User: An arginine sits in a loop at the edge of this site, close to a strand rich in leucine. The target is matrix metalloproteinase-19 from Schizaphis graminum, possibly just one domain, and the binder is a nanobody.

Target sequence: MDYGFPHFVNKVDAVMIHGIPQITYLFSGEYFWVYDDQHKLLLQRHRSIKEHFKGVKTPIDDVLTWKSGDTYFFTGNQYWKFNHKHNTTENGYPKNAAEFLLGCNP

Starting nanobody: QVQLVESGGGLVQPGGSLRLSCAASGFPLRIFDVNWYRQVPGQGLEWVTSITNKGSTEYADSVKGRFTVSRDNPKSTVSLQMNSLKPEDTGVYYCMAINIDGILTIHWGQGTQVTVSS

Predicted complex (target, then binder):
């Protein structure tokens, strides 16, 4: 399935695919958008990362979602585990991103 | 039963007006953002306008100044006032409610036909 870059976003910092059905979250600066890539349809216009992804530091460098359903946000040399149920980062974060790459705490 | 139902469509002459309504039942519309889309004949869905749960609005360039979206949370409705209608506004209009907090929740209406023709 092709992923298009919406014209209303100058730069995409990170992309998260999440949910059932799978929906695309596009992160840019302090905002995000919710997008149905299969139908090329914007479902949610710019919303505040600070309000909906509490504890995540912006601008986001990357987002990684594990098979377990766990989601990790990366900014600078730090990362956060995100709790989708409560829309906030987990206690005990941020951690150093090198620890994630070495398999110390995914 | 969770429902989101559009009404108010019909046939109107160019330059005329229509008021669409999007009524929710079985869920708390007040915490949802609401989008209006239209399906133009021979094309896919096109975003028309949005209103956030806090009342902020956005409009597609093609409808700015002619369409006004509003919400009435006590009545669990969102309305779309369409003025100065043009033949290119013809299509099936759908409302969609979305809440991204916690578990992503999306509800679609069934659509209402708007026809702008002389």
């Amino acid at each position: 399935m092709d992923y298009g870059f919406p014209h209303f976003v100058n730069k995409v910092d990170a992309v998260m695919i999440h949910g059932i059905p799978q929906i695309t979250y596009l992160f840019s600066g302090e905002y995000f958008w919710v997008y149905d890539d299969q139908h090329k349809l914007l479902l949610q216009r710019h919303r505040s990362i600070k309000e909906h992804f509490k504890g995540v530091k912006t601008p986001i460098d990357d987002v990684l979602t594990w098979k377990s359903g766990d989601t990790y946000f990366f900014t600078g040399n730090q990362y956060w585990k995100f709790n989708h149920k409560h829309n906030t980062t987990e206690n005990g974060y941020p951690k150093n991103a090198a620890e994630f790459l070495l398999g110390c705490n995914p | 039963q969770v429902q989101l139902v559009e009404s108010g469509g019909g046939l109107v002459q160019p330059g005329g007006s229509l008021r669409l309504s999007c009524a929710a039942s079985g869920f708390p519309l007040r915490i949802f953002d609401v989008n209006w889309y239209r399906q133009v004949p021979g094309q896919g869905l096109e975003w028309v306008t949005s209103i956030t749960n806090k009342g902020s609005t956005e409009y597609a360039d093609s409808v700015k100044g002619r369409f006004t979206v509003s919400r009435d949370n006590p009545k669990s409705t969102v309305s779309l006032q369409m003025n100065s209608l043009k033949p290119e506004d013809t299509g099936v209009y759908y409302c969609m409610a979305i809440n991204i907090d916690g578990i992503l929740t999306i509800h679609w209406g069934q659509g209402t036909q708007v026809t702008v023709s002389s």

How do they meet?

Expert: The nanobody's framework lies against target L41 to L43, CDR1 reaches Q44 and that arginine, R47, and CDR3 extends toward I23, F32 and N87. Numbering is sequential along each chain, not an antibody scheme. All structures and binding changes here are computed, with nothing measured in a lab. Each step is compared with the parent sequence, the best design so far.

User: Is the variant with I to V at position 98, in CDR3, predicted to bind more strongly?

Expert: No, it appears weaker. Isoleucine rests on target L43 and Q44, whereas the shorter valine reaches only Q44, probably giving up useful hydrophobic contact.

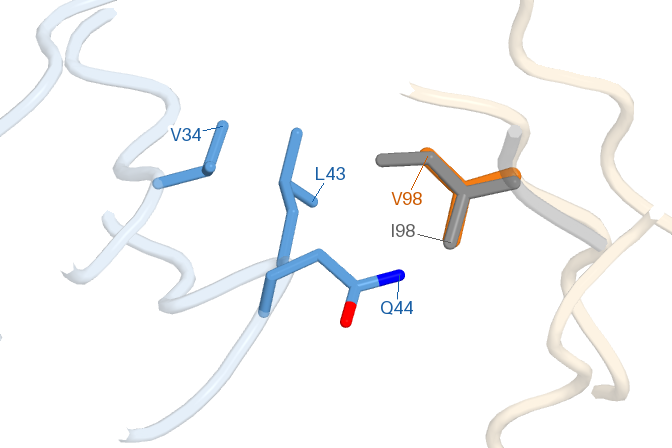
I to V at position 98 near target L43 and Q44, with the old side chain gray, the new one orange and target residues blue. These views use one predicted model apiece and draw its polar contacts as dashes; the description keeps to bonds found in a majority of the models.

User: Tell me if L to Y at position 104, in CDR3, compromises binding.

Expert: No, predicted binding is intact. Tyrosine keeps leucine's contact with target I23, adds G19 and P21, and hydrogen-bonds to the P21 backbone. Binder G102 gains a backbone bond to target H84, but binder D101 loses its bond to target H52, perhaps cancelling the gains.

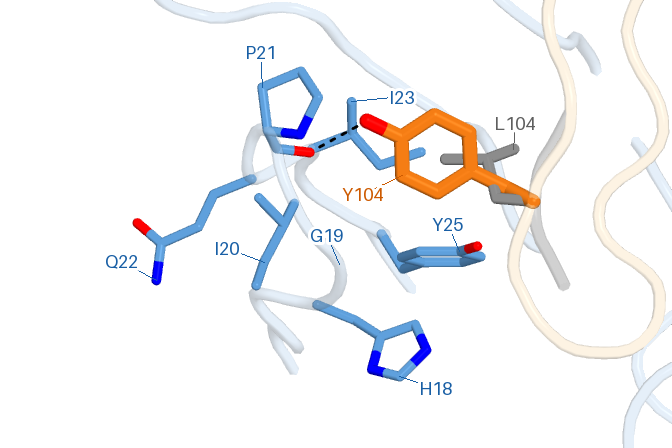
L to Y at position 104 beside target G19, P21 and I23.

User: How would you describe the impact of N to D at position 53, in CDR2?

Expert: Negligible, by prediction. Asparagine only grazes target R47, while aspartate forms a salt bridge, though exposed charge pairs often gain little over contact with water.

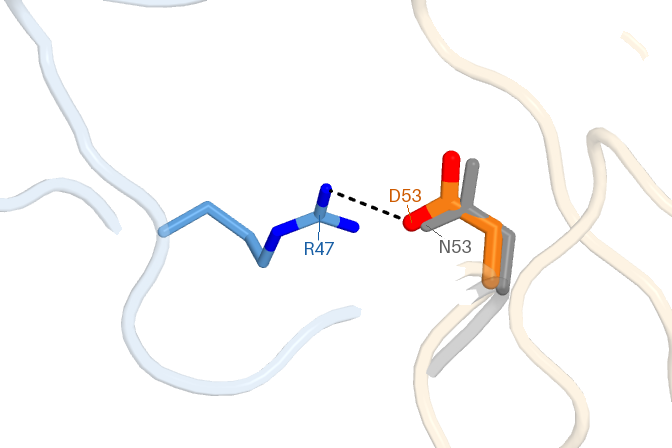
N to D at position 53 beside target R47.

User: Does combining N to D at position 35, I to L at 98 and D to G at 101 strengthen binding?

Expert: No, it is predicted to weaken. The pose shifts, position 35 in CDR1 loses its hydrogen bond to the target's L43 backbone, leucine only skims the target, and glycine drops the bond to target H52. Binder D33 and Y37 also lose polar contacts. No single replacement can be blamed.

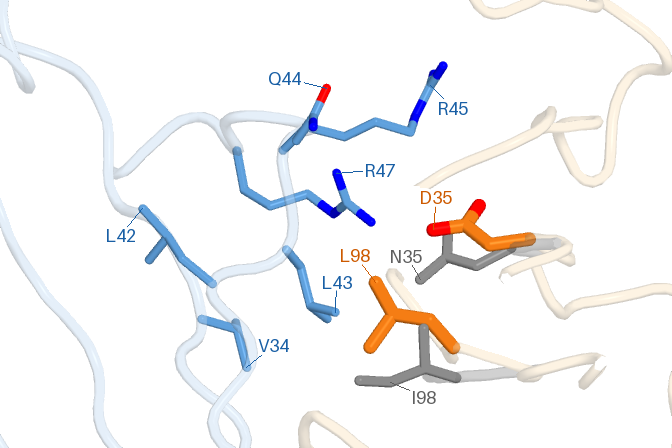
I to L at position 98 and N to D at 35 near target L43, Q44 and R45.

User: Do D to V at position 33, N to F at 53 and I to F at 106 together compromise binding?

Expert: Yes, severely in the prediction, which finds no reliable complex. Removing the CDR1 aspartate's bonds to target Q44 and R47 may contribute, as may either new ring.

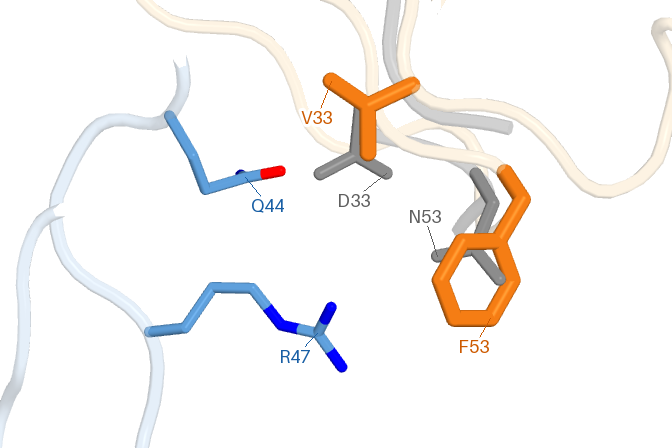
D to V at position 33 and N to F at 53 near target Q44 and R47.

User: What is the impact of D to W at position 33?

Expert: Most likely negligible, as modelled. Tryptophan trades those polar bonds for packing against target Q44, R45 and R47, while binder G102 loses its bond to target N87. A negative charge seems dispensable here.

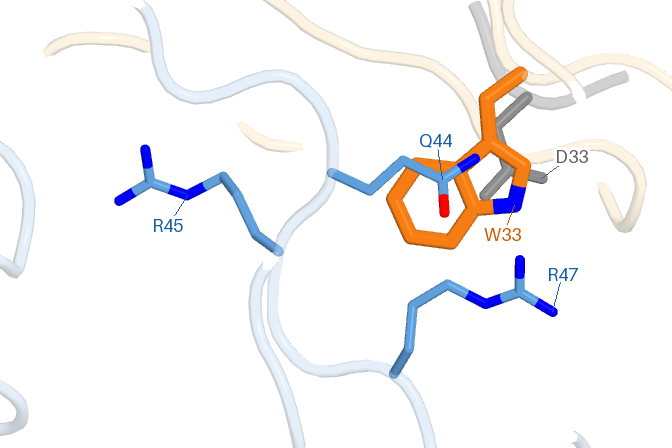
D to W at position 33 against target Q44, R45 and R47.

User: Is binding stronger with D to T at position 33, N to D at 53 and L to Y at 104?

Expert: Yes, it is predicted to be, and all three enter the parent sequence. Threonine hydrogen-bonds to target Q44 and R47, aspartate takes over the R47 salt bridge, and tyrosine lies along target G19, P21 and I23. The latter two are neutral alone, but threonine is untested alone, so the credit belongs to the combination.

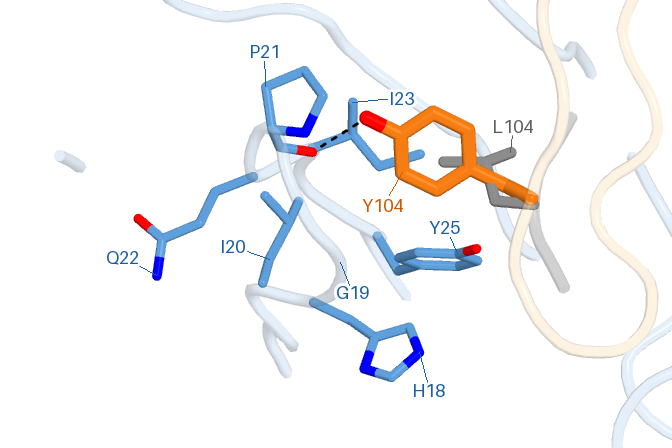
L to Y at position 104, one of this step's replacements, near target G19, P21 and I23.

User: Tell me if I to W at position 98 compromises binding.

Expert: Yes, the predicted loss is large, with no dependable pose. The space isoleucine fills against target L43 and Q44 is probably too tight for tryptophan.

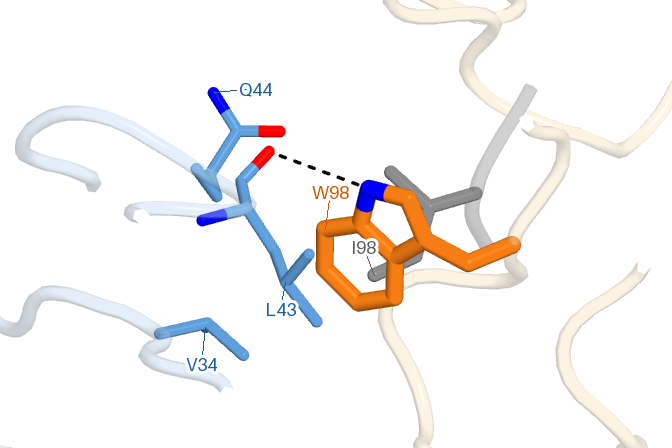
I to W at position 98 near target V34, L43 and Q44.

User: How would you describe the impact of I to S at position 98?

Expert: Negative, according to the prediction. Serine hydrogen-bonds to target Q44 but no longer covers L43. Binder Y104 moves onto target V34 and L43, losing its P21 bond. Polar bonds seem a poor substitute for isoleucine's fit.

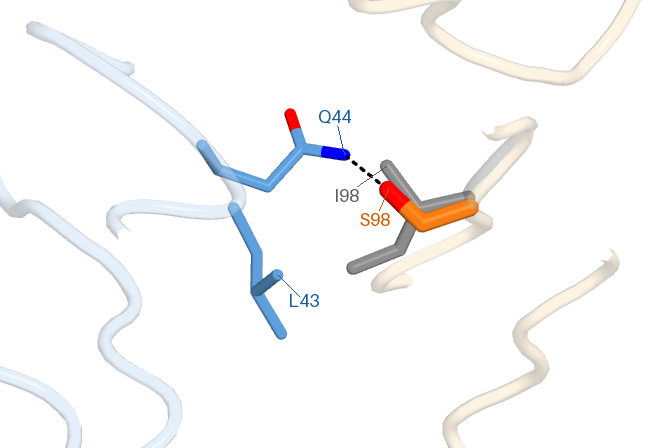
I to S at position 98 beside target L43 and Q44.

User: Is the variant with I to V at position 100, in CDR3, predicted to bind more strongly?

Expert: Yes, it appears so, and valine joins the parent sequence. It keeps isoleucine's contacts with target F32 and Q44, adds V34, and bonds through its backbone to Y25. Binder G102 and Y104 now reach target H18, although binder I98 leaves Q44. The smaller side chain may let the loop settle closer.

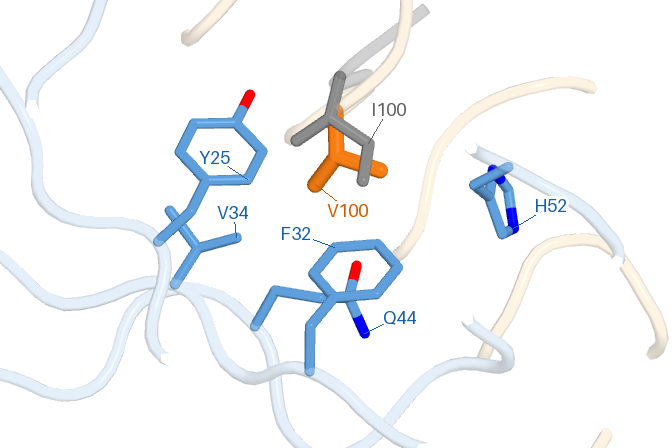
I to V at position 100 among target Y25, F32, V34 and Q44.

User: Does E to V at position 58, in CDR2, compromise binding?

Expert: No, predicted binding holds. Valine still leans on target R45 without glutamate's salt bridge, suggesting that the bridge adds little. The parent sequence keeps glutamate.

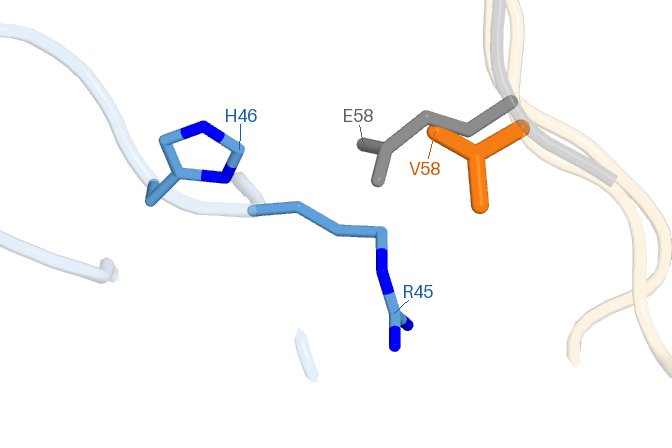
E to V at position 58 beside target R45.

User: What is the impact of T to I at position 52, in CDR2?

Expert: Positive in the prediction, so it carries forward. Threonine hardly reaches target R47, but isoleucine packs against it, plausibly using the nonpolar stretch of the arginine's side chain.

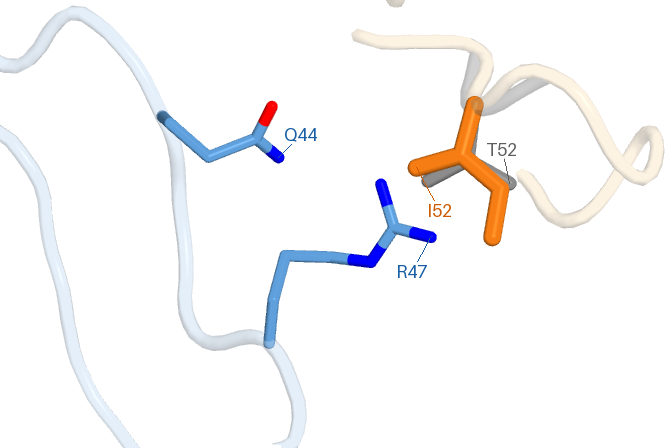
T to I at position 52 near target Q44 and R47.

User: Is binding stronger with E to R at position 58, I to A at 98 and D to E at 101?

Expert: No, it is predicted to be far weaker, with no convincing pose. Arginine could repel target R45, alanine offers target L43 little cover, and glutamate may overshoot target H52. Their effects cannot be separated.

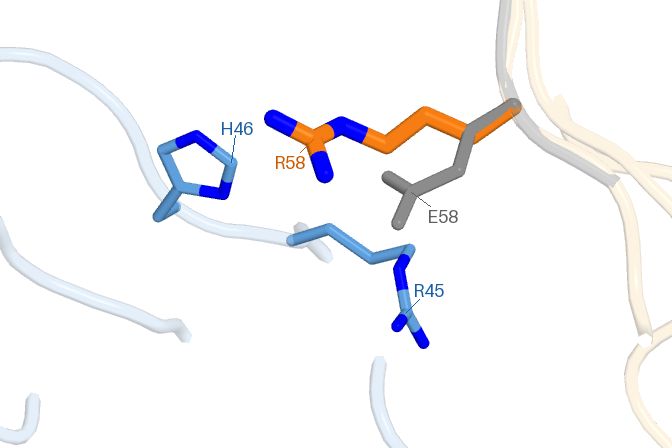
E to R at position 58 near target R45, with the variant laid onto the earlier design's pose.

User: Tell me if I to M at position 52, I to L at 98 and G to Y at 102 together compromise binding.

Expert: Yes, predicted binding falls sharply. Methionine still meets target R47 and leucine still meets L43, but tyrosine loses glycine's backbone bonds to target H18 and N87. Binder Y104 also leaves target H18, G19 and P21. A disturbed CDR3 turn is plausible, though no replacement is isolated.

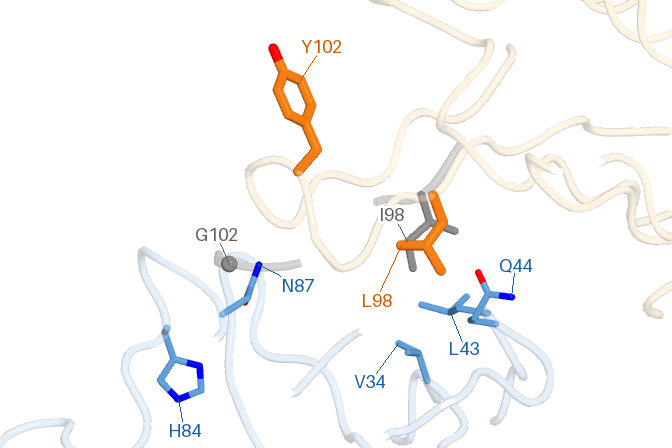
I to L at position 98 and G to Y at 102 near target L43, Q44, H84 and N87.

User: How would you describe the impact of V to R at position 100?

Expert: Strongly negative in the prediction, leaving no trustworthy pose. Valine nestles among target Y25, F32 and V34, a largely nonpolar hollow that probably cannot accept a long, charged side chain.

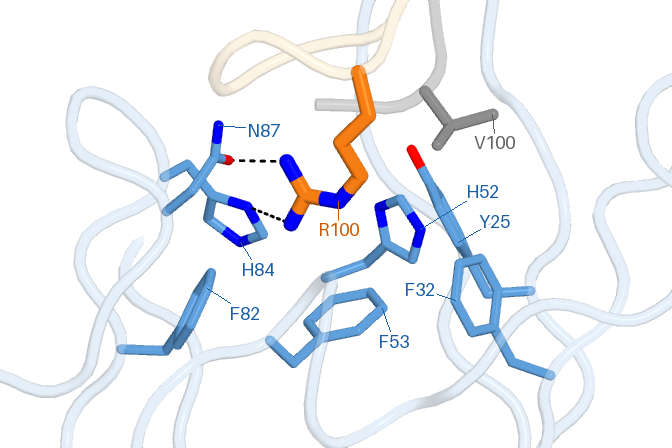
V to R at position 100 near target Y25, F32 and H52.

User: Is the variant with S to V at position 56 predicted to bind more strongly?

Expert: No, it appears comparable. Neither side chain at this CDR2 position makes lasting contact with the target.

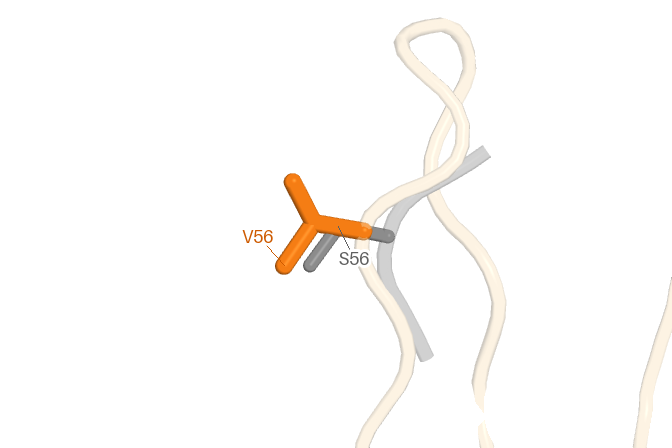
S to V at position 56, with no target residue close enough to draw.

User: Does S to V at position 50, in CDR2, compromise binding?

Expert: Yes, predicted binding drops. Both side chains merely brush target R45, but binder I52 loses its packing on target R47. The branched valine may displace its neighbor.

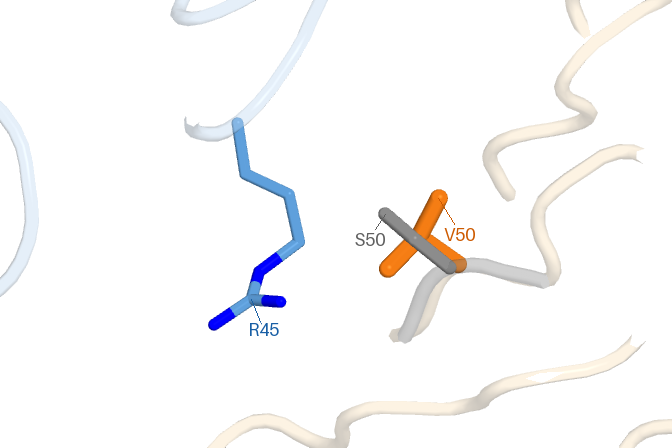
S to V at position 50 near target R45.

User: What is the impact of E to W at position 58?

Expert: Negative, as modelled. Tryptophan swaps the salt bridge with target R45 for packing. Valine gives up that bridge harmlessly, so bulk may be the problem, though the contacts do not show it.

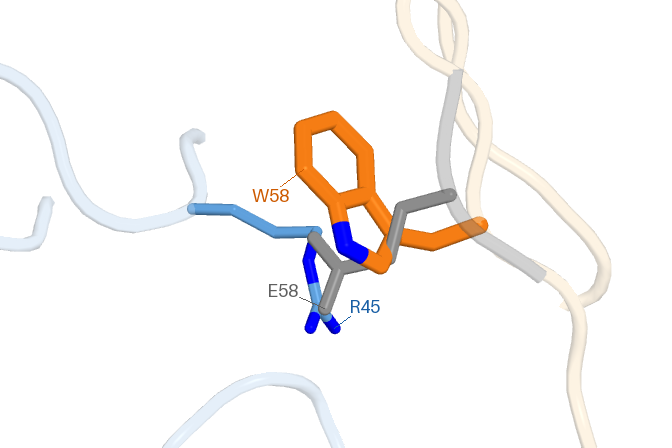
E to W at position 58 beside target R45.

User: Which design comes out best overall?

Expert: The one carrying T33, I52, D53, V100 and Y104. It has a confidently modelled interface and is predicted to bind far better than the start.

Final nanobody: QVQLVESGGGLVQPGGSLRLSCAASGFPLRIFTVNWYRQVPGQGLEWVTSIIDKGSTEYADSVKGRFTVSRDNPKSTVSLQMNSLKPEDTGVYYCMAINVDGIYTIHWGQGTQVTVSS

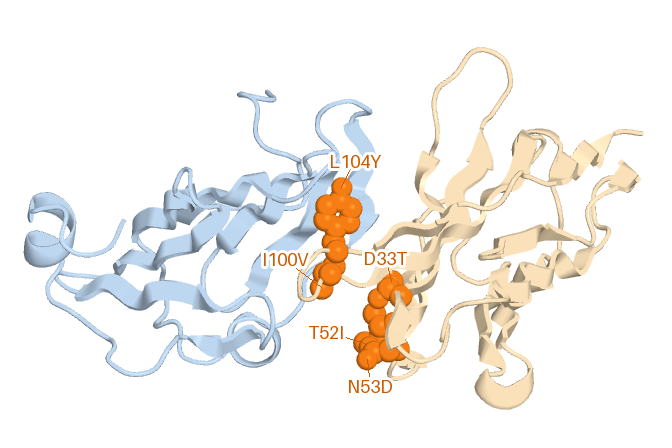
The final complex, with the target pale blue, the binder pale orange and side chains that differ from the start as orange spheres.

User: What does this target want from a binder?

Expert: The predictions favor closely fitted hydrophobic side chains in CDR3: isoleucine at 98 on target L43, and valine at 100 among target Y25, F32 and V34. The best design also keeps G102 for backbone bonds, lays Y104 along the target's G19 to P21 loop, and holds the target's L41 to L43 strand with N35, Y37, L45, M96 and W108.

Around target Q44 and R47, they favor nonpolar packing from binder I52, with T33 and D53 as a polar pair supported only alongside Y104. Added or lost salt bridges matter little by themselves. They disfavor shrinking or enlarging binder position 98, a long charged side chain at 100, valine at 50 and tryptophan at 58.